# Mutating an antibody Fv against a clostridial PRC-barrel protein

Target, a PRC-barrel domain-containing protein from Clostridia: MEDRGLDFKHKEVVNINDGKRLGFVQDVCADLESGKITSIIVPGRNNKFLSLFSDNNDIVIPWEHIHCIGEDLILVKI

Starting antibody Fv: VH: QVQLVQSGGGVVQPGRSLKLSCLASGYTFTDYRMNWVKQRPGRGLEWIGRIRPANGRLHYNQDFKDRFTISRDKSKNTLYLQMNSLRPEDTAVYYCARTDGFSISDWGQGTLVTVSS VL: DIQMTQSPSTLSASVGDRVTITCKASENISIVASWYQQKPGKAPKLLIYGGSKLETGVPSRFSGSGSGTDFTLTISSLQPDDFATYYCGQYFKSPTTFGQGTKVEVK

The target site spanned helical Lys9 and His10, strand residues Glu12, Val14, Gly19 to Arg21, Phe24, His67, Cys68, Leu73 and Leu75, and loop residues including Ile16, Asp18 and Asp72. Numbering is sequential along each chain rather than by an antibody scheme.

All structures and binding effects described here were computed, not measured. Each mutant was built on, and compared with, the best design so far, called the working design.

## Light-chain p.Ser30Asp

Light-chain Ser30, in CDR-L1, only grazed target His67 and Leu75. If tested, p.Ser30Asp would be expected to come out ahead of the starting design, and it was kept.

The aspartate hydrogen-bonded to His67 and rested against Leu75. A carboxylate reaches farther than a serine hydroxyl and is a good acceptor for histidine, which probably explains the gain.

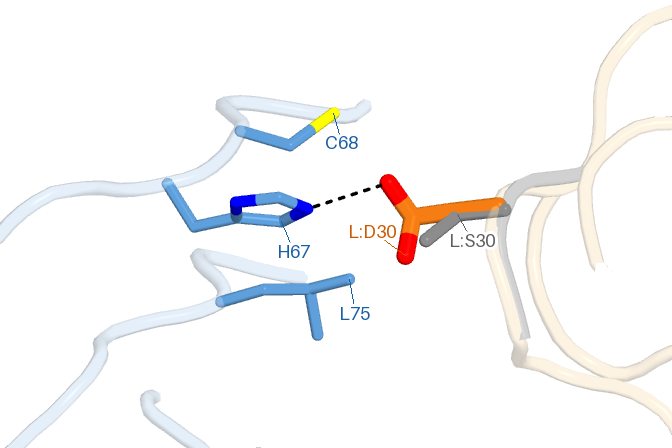
Light-chain p.Ser30Asp beside target His67, Cys68 and Leu75, with the old side chain gray, the new one orange and target residues blue. Each close-up shows one of several predicted models, with close polar atoms joined by dashes; a bond that most other predictions lack is treated as absent in the text.

## Heavy-chain p.Ser103Leu + light-chain p.Lys93Val

Heavy-chain Ser103, in CDR-H3, had no stable target contact, and light-chain Lys93, in CDR-L3, brushed target Glu71. When both mutations were introduced, predicted binding was weakened, so they were dropped.

Neither new side chain engaged the target any further. Losing a positive charge near Glu71 may have mattered, but the contacts offered no clear explanation.

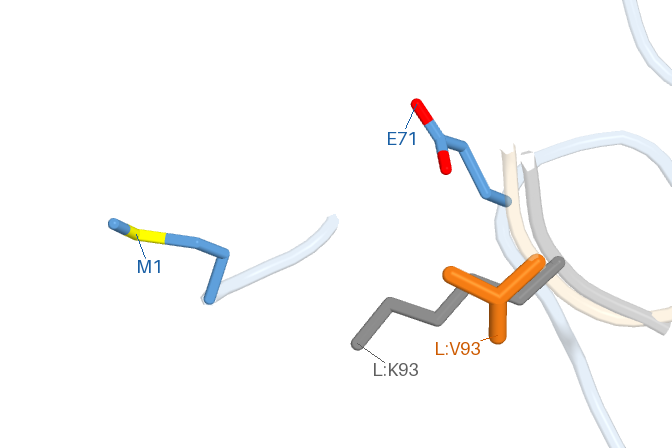
Light-chain p.Lys93Val with target Met1 and Glu71.

## Heavy-chain p.Asp31Ile + p.Arg57Lys

Heavy-chain Asp31, in CDR-H1, made a backbone hydrogen bond to target Arg21, while Arg57, in CDR-H2, lay against target His10 and hydrogen-bonded to it. The pair gave a predicted affinity that was conserved, and the working design stayed unchanged.

Ile31 leaned on Arg21 and Lys57 on His10, without those hydrogen bonds. Heavy-chain His59 also lost its bond to target Asp72. Packing may have compensated for the polar losses.

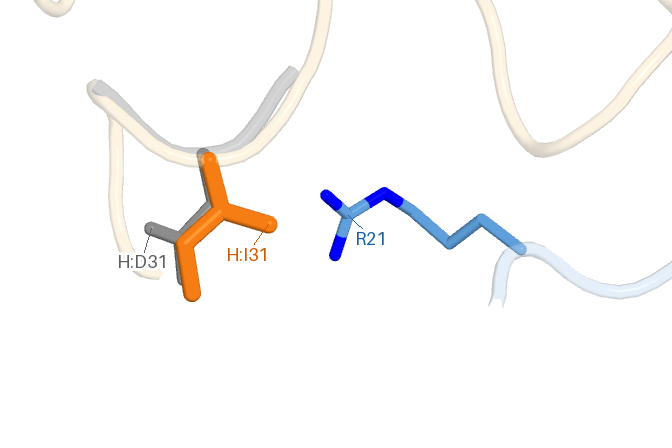
Heavy-chain p.Asp31Ile with target Arg21.

## Heavy-chain p.Gly101Asn

Heavy-chain Gly101, in CDR-H3, made only glancing contact with target Glu12, Val14, Gly19, Arg21 and Leu73. Predicted status of p.Gly101Asn: affinity improved over the working design. It was carried forward.

The asparagine settled against Gly19 and Lys20 and hydrogen-bonded to the Arg21 backbone. Neighboring heavy-chain Phe102 traded contacts with target Ile16 and Gly19 for Glu12 and Leu73. The amide likely filled unused space while satisfying an exposed backbone group.

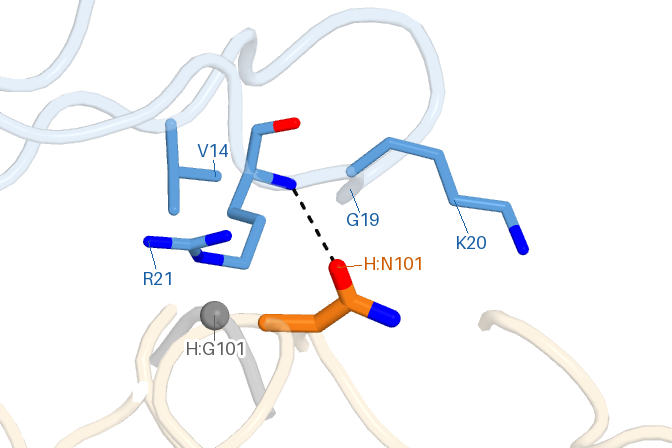
Heavy-chain p.Gly101Asn with target Val14, Gly19, Lys20 and Arg21.

## Heavy-chain p.Tyr32Phe + light-chain p.Tyr49Glu

Heavy-chain Tyr32 rested on target Arg21. Light-chain Tyr49, a framework residue, covered target Gly19 and Lys20 and hydrogen-bonded to the lysine. The model said these mutations weakened the interface, and they were discarded.

Phe32 still met Arg21, but Glu49 scarcely reached Gly19 and formed no salt bridge with Lys20. Heavy-chain Arg33 also lost its salt bridge to target Glu12. Losing the ring at 49 was the likelier cause, although neither mutation was tried alone.

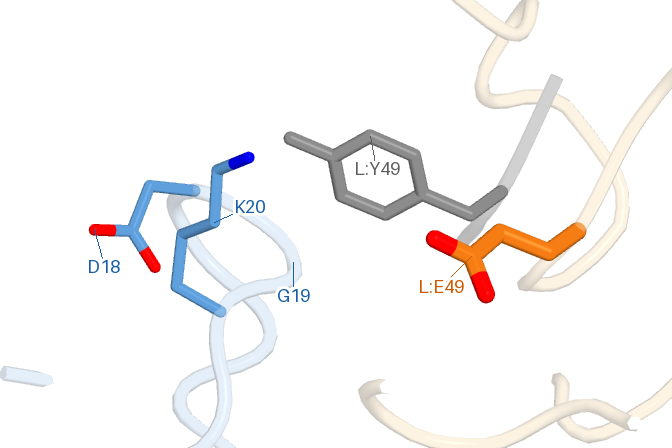
Light-chain p.Tyr49Glu with target Asp18, Gly19 and Lys20.

## Light-chain p.Phe92Asp

Light-chain Phe92, in CDR-L3, sat against target Cys68 and Leu73. By prediction, p.Phe92Asp left the binder holding the target far less tightly, and it was not kept.

The complex could not be modelled reliably, so no new contacts could be assigned. A short, charged side chain presumably suited this nonpolar patch poorly.

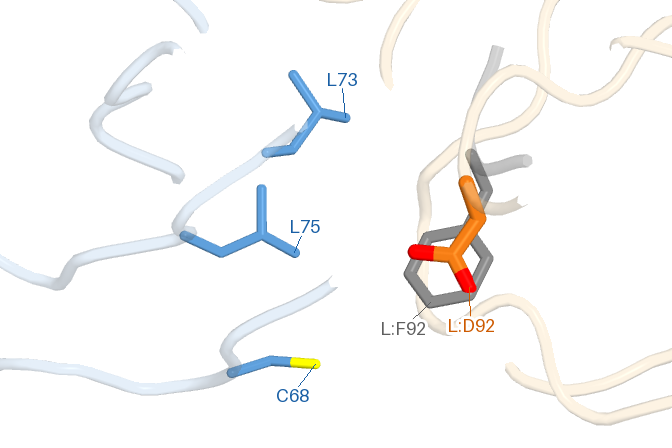
Light-chain p.Phe92Asp with target Cys68, Leu73 and Leu75.

## Heavy-chain p.Phe102Leu + light-chain p.Lys53Asn

Heavy-chain Phe102 contacted target Glu12, Val14, Leu73 and Leu75. Light-chain Lys53, in CDR-L2, lay against target Asp18 and hydrogen-bonded to the Asn17 backbone. In a test, this mutant would be expected to beat the working design, and both mutations were adopted.

Leu102 kept all of those partners except Leu75, while Asn53 only skimmed Asp18 and Gly19. Leucine may have fitted more comfortably than the ring, but the contacts did not explain the gain, and neither mutation could be credited alone.

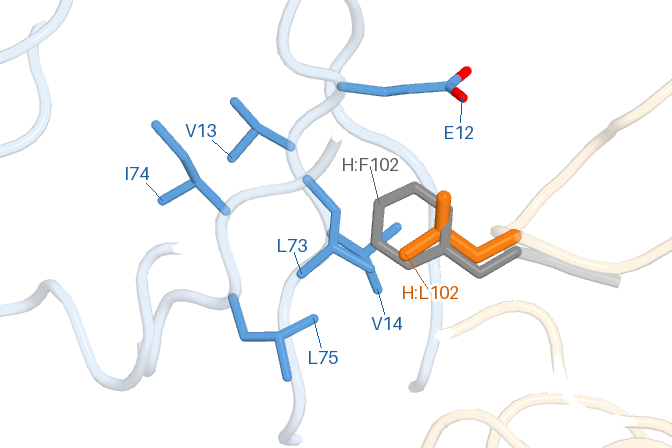
Heavy-chain p.Phe102Leu amid target Glu12, Val14, Leu73 and Leu75.

## Heavy-chain p.Leu102Asp

Heavy-chain Leu102 nestled against target Glu12, Val14 and Leu73. With p.Leu102Asp introduced, computed binding was weakened, and leucine stayed.

The aspartate still touched Val14 but lost Leu73 and brought its negative charge close to Glu12. Repulsion and lost hydrophobic contact probably both contributed.

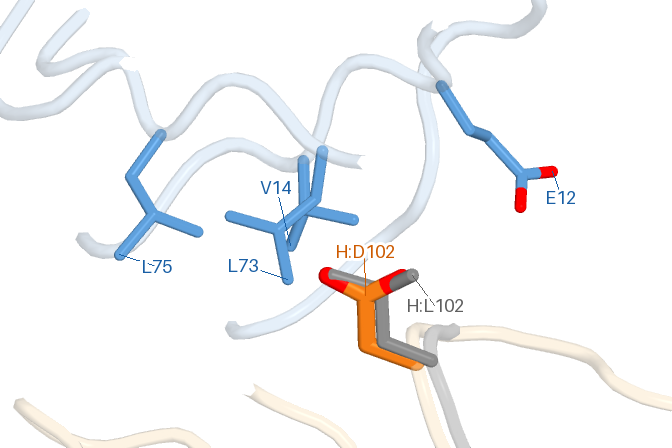
Heavy-chain p.Leu102Asp with target Glu12, Val14, Leu73 and Leu75.

## Heavy-chain p.Tyr32Gln + light-chain p.Ile31Trp

Heavy-chain Tyr32 lay on target Arg21, and light-chain Ile31 on target Ile16. Together the mutations gave a severely compromised predicted affinity and were rejected.

Gln32 stayed on Arg21, and Trp31 spread over target Val14, Asn15, Ile16 and Gly19, while heavy-chain Leu102 lost target Glu12. The bulky indole may have disturbed the neighboring fit despite touching more residues, though losing the tyrosine ring could also have been responsible.

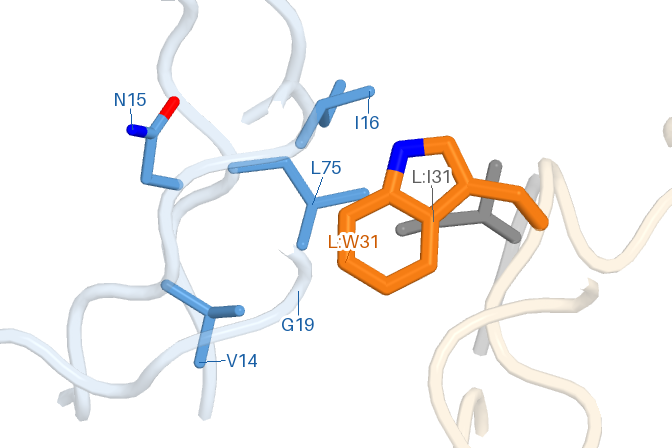
Light-chain p.Ile31Trp with target Val14, Asn15, Ile16 and Gly19.

## Heavy-chain p.Asp31Glu + light-chain p.Val32Gly

Heavy-chain Asp31 made its backbone hydrogen bond to target Arg21, and light-chain Val32 packed against target Leu75. Modelled status of the pair: affinity diminished versus the working design. Neither was kept.

Glu31 preserved the bond, whereas Gly32 made no lasting contact. Light-chain Phe92 picked up Leu75, but heavy-chain Leu102 lost target Glu12 and light-chain Tyr49 lost its packing on target Lys20. Removing the valine plausibly left a gap that loosened the surrounding interface.

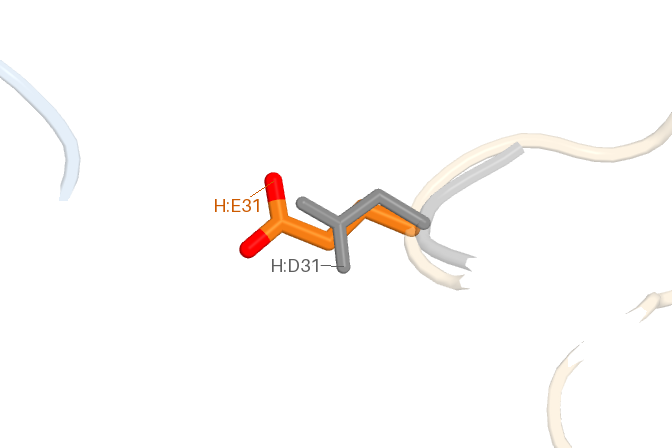
Heavy-chain p.Asp31Glu, with no target residue near enough to be drawn.

## Heavy-chain p.Leu102Ile + light-chain p.Tyr49Val

Heavy-chain Leu102 touched target Glu12, Val14 and Leu73, and light-chain Tyr49 engaged target Gly19 and Lys20. According to the model, this combination greatly weakened the interface, so it was set aside.

Ile102 retained only Val14, Val49 hardly met Gly19, and light-chain Phe92 lost Leu73. Both replacements branch close to the backbone and probably lacked the shape or reach required, though their effects could not be separated.

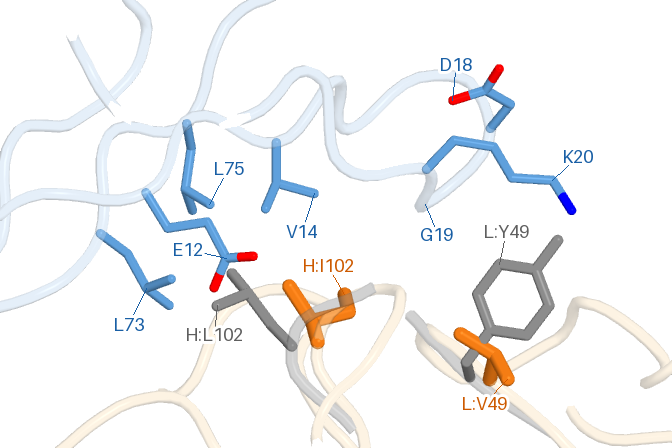
Heavy-chain p.Leu102Ile + light-chain p.Tyr49Val with target Glu12, Val14, Gly19, Lys20 and Leu73.

## Light-chain p.Phe92Ile

Light-chain Phe92 spanned target Cys68 and Leu73. The p.Phe92Ile mutant was predicted to bind much less tightly, and phenylalanine was retained.

Isoleucine reached Leu73 but not Cys68, and packing was also lost at target Glu12 and Lys20. New polar bonds from heavy-chain Arg57 to target His10 and Asp72 did not make up for this. Taken with the aspartate result, this suggested that the patch needed the ring's breadth as well as its hydrophobicity.

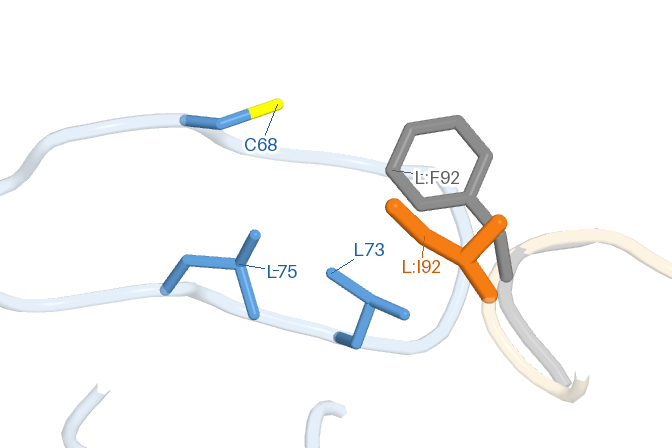
Light-chain p.Phe92Ile with target Cys68, Leu73 and Leu75.

## Light-chain p.Ile31Met

Light-chain Ile31 rested on target Ile16. If tested, p.Ile31Met would be expected to finish level with the working design, and it was not adopted.

Methionine kept Ile16 and added target Leu75. A flexible nonpolar chain apparently fitted here, though its extra reach brought no clear benefit.

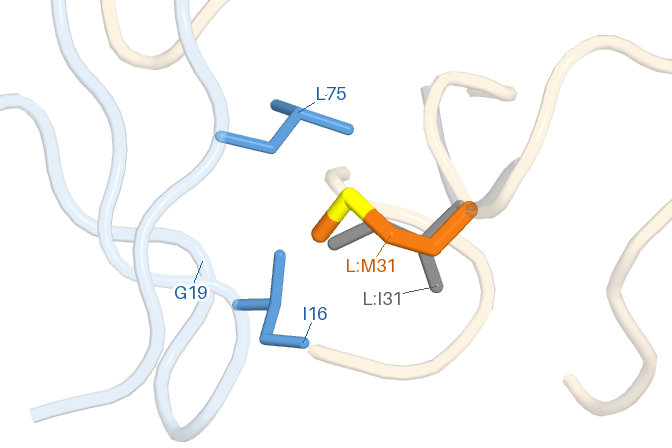
Light-chain p.Ile31Met with target Ile16, Gly19 and Leu75.

## Light-chain p.Asn53Phe

Light-chain Asn53 lightly touched target Asp18 and Gly19. When p.Asn53Phe was introduced, predicted binding was essentially unchanged, so asparagine remained.

The ring lay across target Asn17, Asp18 and Gly19. This polar stretch probably offered little reward for hydrophobic cover.

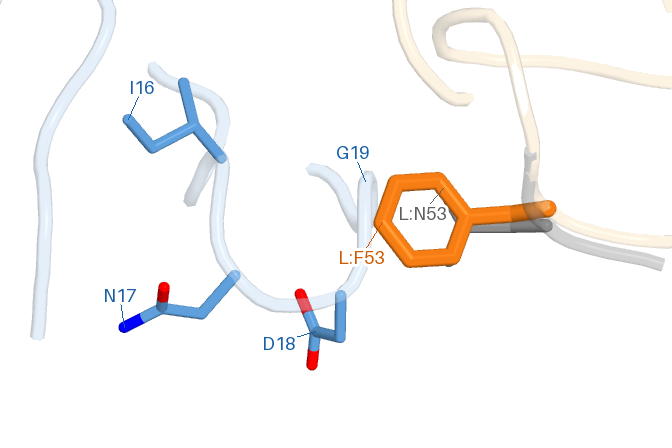
Light-chain p.Asn53Phe with target Asn17, Asp18 and Gly19.

## Heavy-chain p.Arg57Glu + light-chain p.Tyr49His

Heavy-chain Arg57 leaned on target His10, while light-chain Tyr49 covered target Gly19 and Lys20 and hydrogen-bonded to the latter. The pair conserved the computed affinity and was not carried forward.

Glu57 stayed against His10 and gained a hydrogen bond to it, perhaps offset by the nearby negative charge of target Asp72. His49 lost Lys20 but lay on Gly19 and bonded to its backbone. Unlike glutamate or valine, histidine kept a flat ring over the glycine, which may explain why it was tolerated.

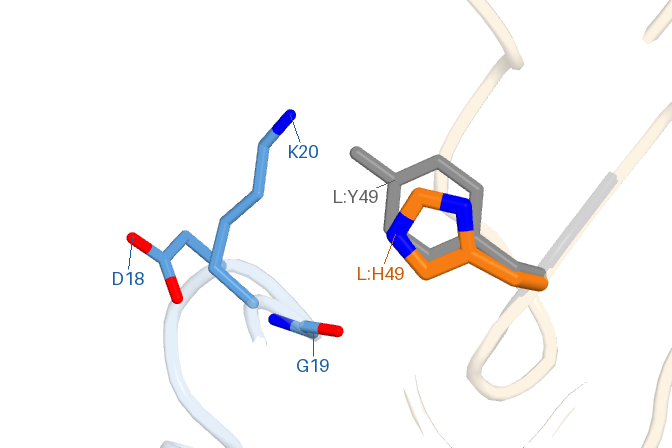
Light-chain p.Tyr49His with target Asp18, Gly19 and Lys20.

## The resulting design

The best design carried heavy-chain p.Gly101Asn + p.Phe102Leu and light-chain p.Ser30Asp + p.Lys53Asn. Its interface was modelled with confidence, and it was predicted to be far better than the start.

Final sequence: VH: QVQLVQSGGGVVQPGRSLKLSCLASGYTFTDYRMNWVKQRPGRGLEWIGRIRPANGRLHYNQDFKDRFTISRDKSKNTLYLQMNSLRPEDTAVYYCARTDNLSISDWGQGTLVTVSS VL: DIQMTQSPSTLSASVGDRVTITCKASENIDIVASWYQQKPGKAPKLLIYGGSNLETGVPSRFSGSGSGTDFTLTISSLQPDDFATYYCGQYFKSPTTFGQGTKVEVK

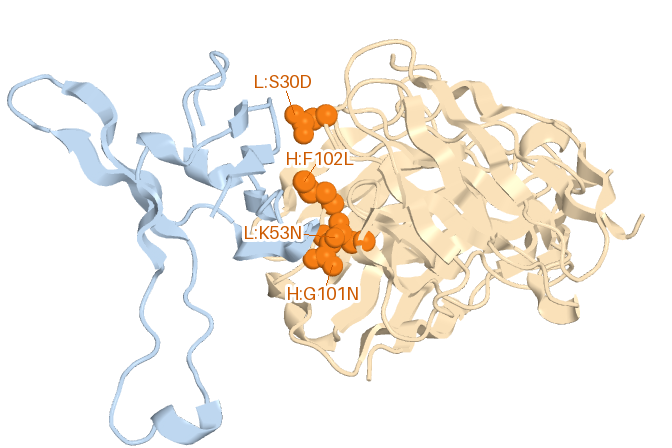
The whole final complex, with the target pale blue, the binder pale orange and side chains that differ from the start as orange spheres.

## What this target wants from a binder

The predictions favored well-fitted hydrophobic cover: phenylalanine at light-chain 92 against target Cys68 and Leu73, and leucine at heavy-chain 102 against target Val14 and Leu73. They also favored polar partners, with light-chain Asp30 bonding to target His67 and heavy-chain Asn101 to the target Arg21 backbone. Heavy-chain Arg33 and Arg52, never mutated, hydrogen-bonded to the target backbone and packed on its Phe24.

Light-chain 31 accepted isoleucine or methionine. Paired mutations suggested keeping a ring at light-chain 49 over target Gly19, and valine at light-chain 32 against target Leu75. Heavy-chain 31 and 57 and light-chain 53 appeared more permissive.

The predictions argued against aspartate at heavy-chain 102 and against aspartate or isoleucine at light-chain 92. Less certainly, they disfavored isoleucine at heavy-chain 102, tryptophan at light-chain 31 and replacing heavy-chain Tyr32.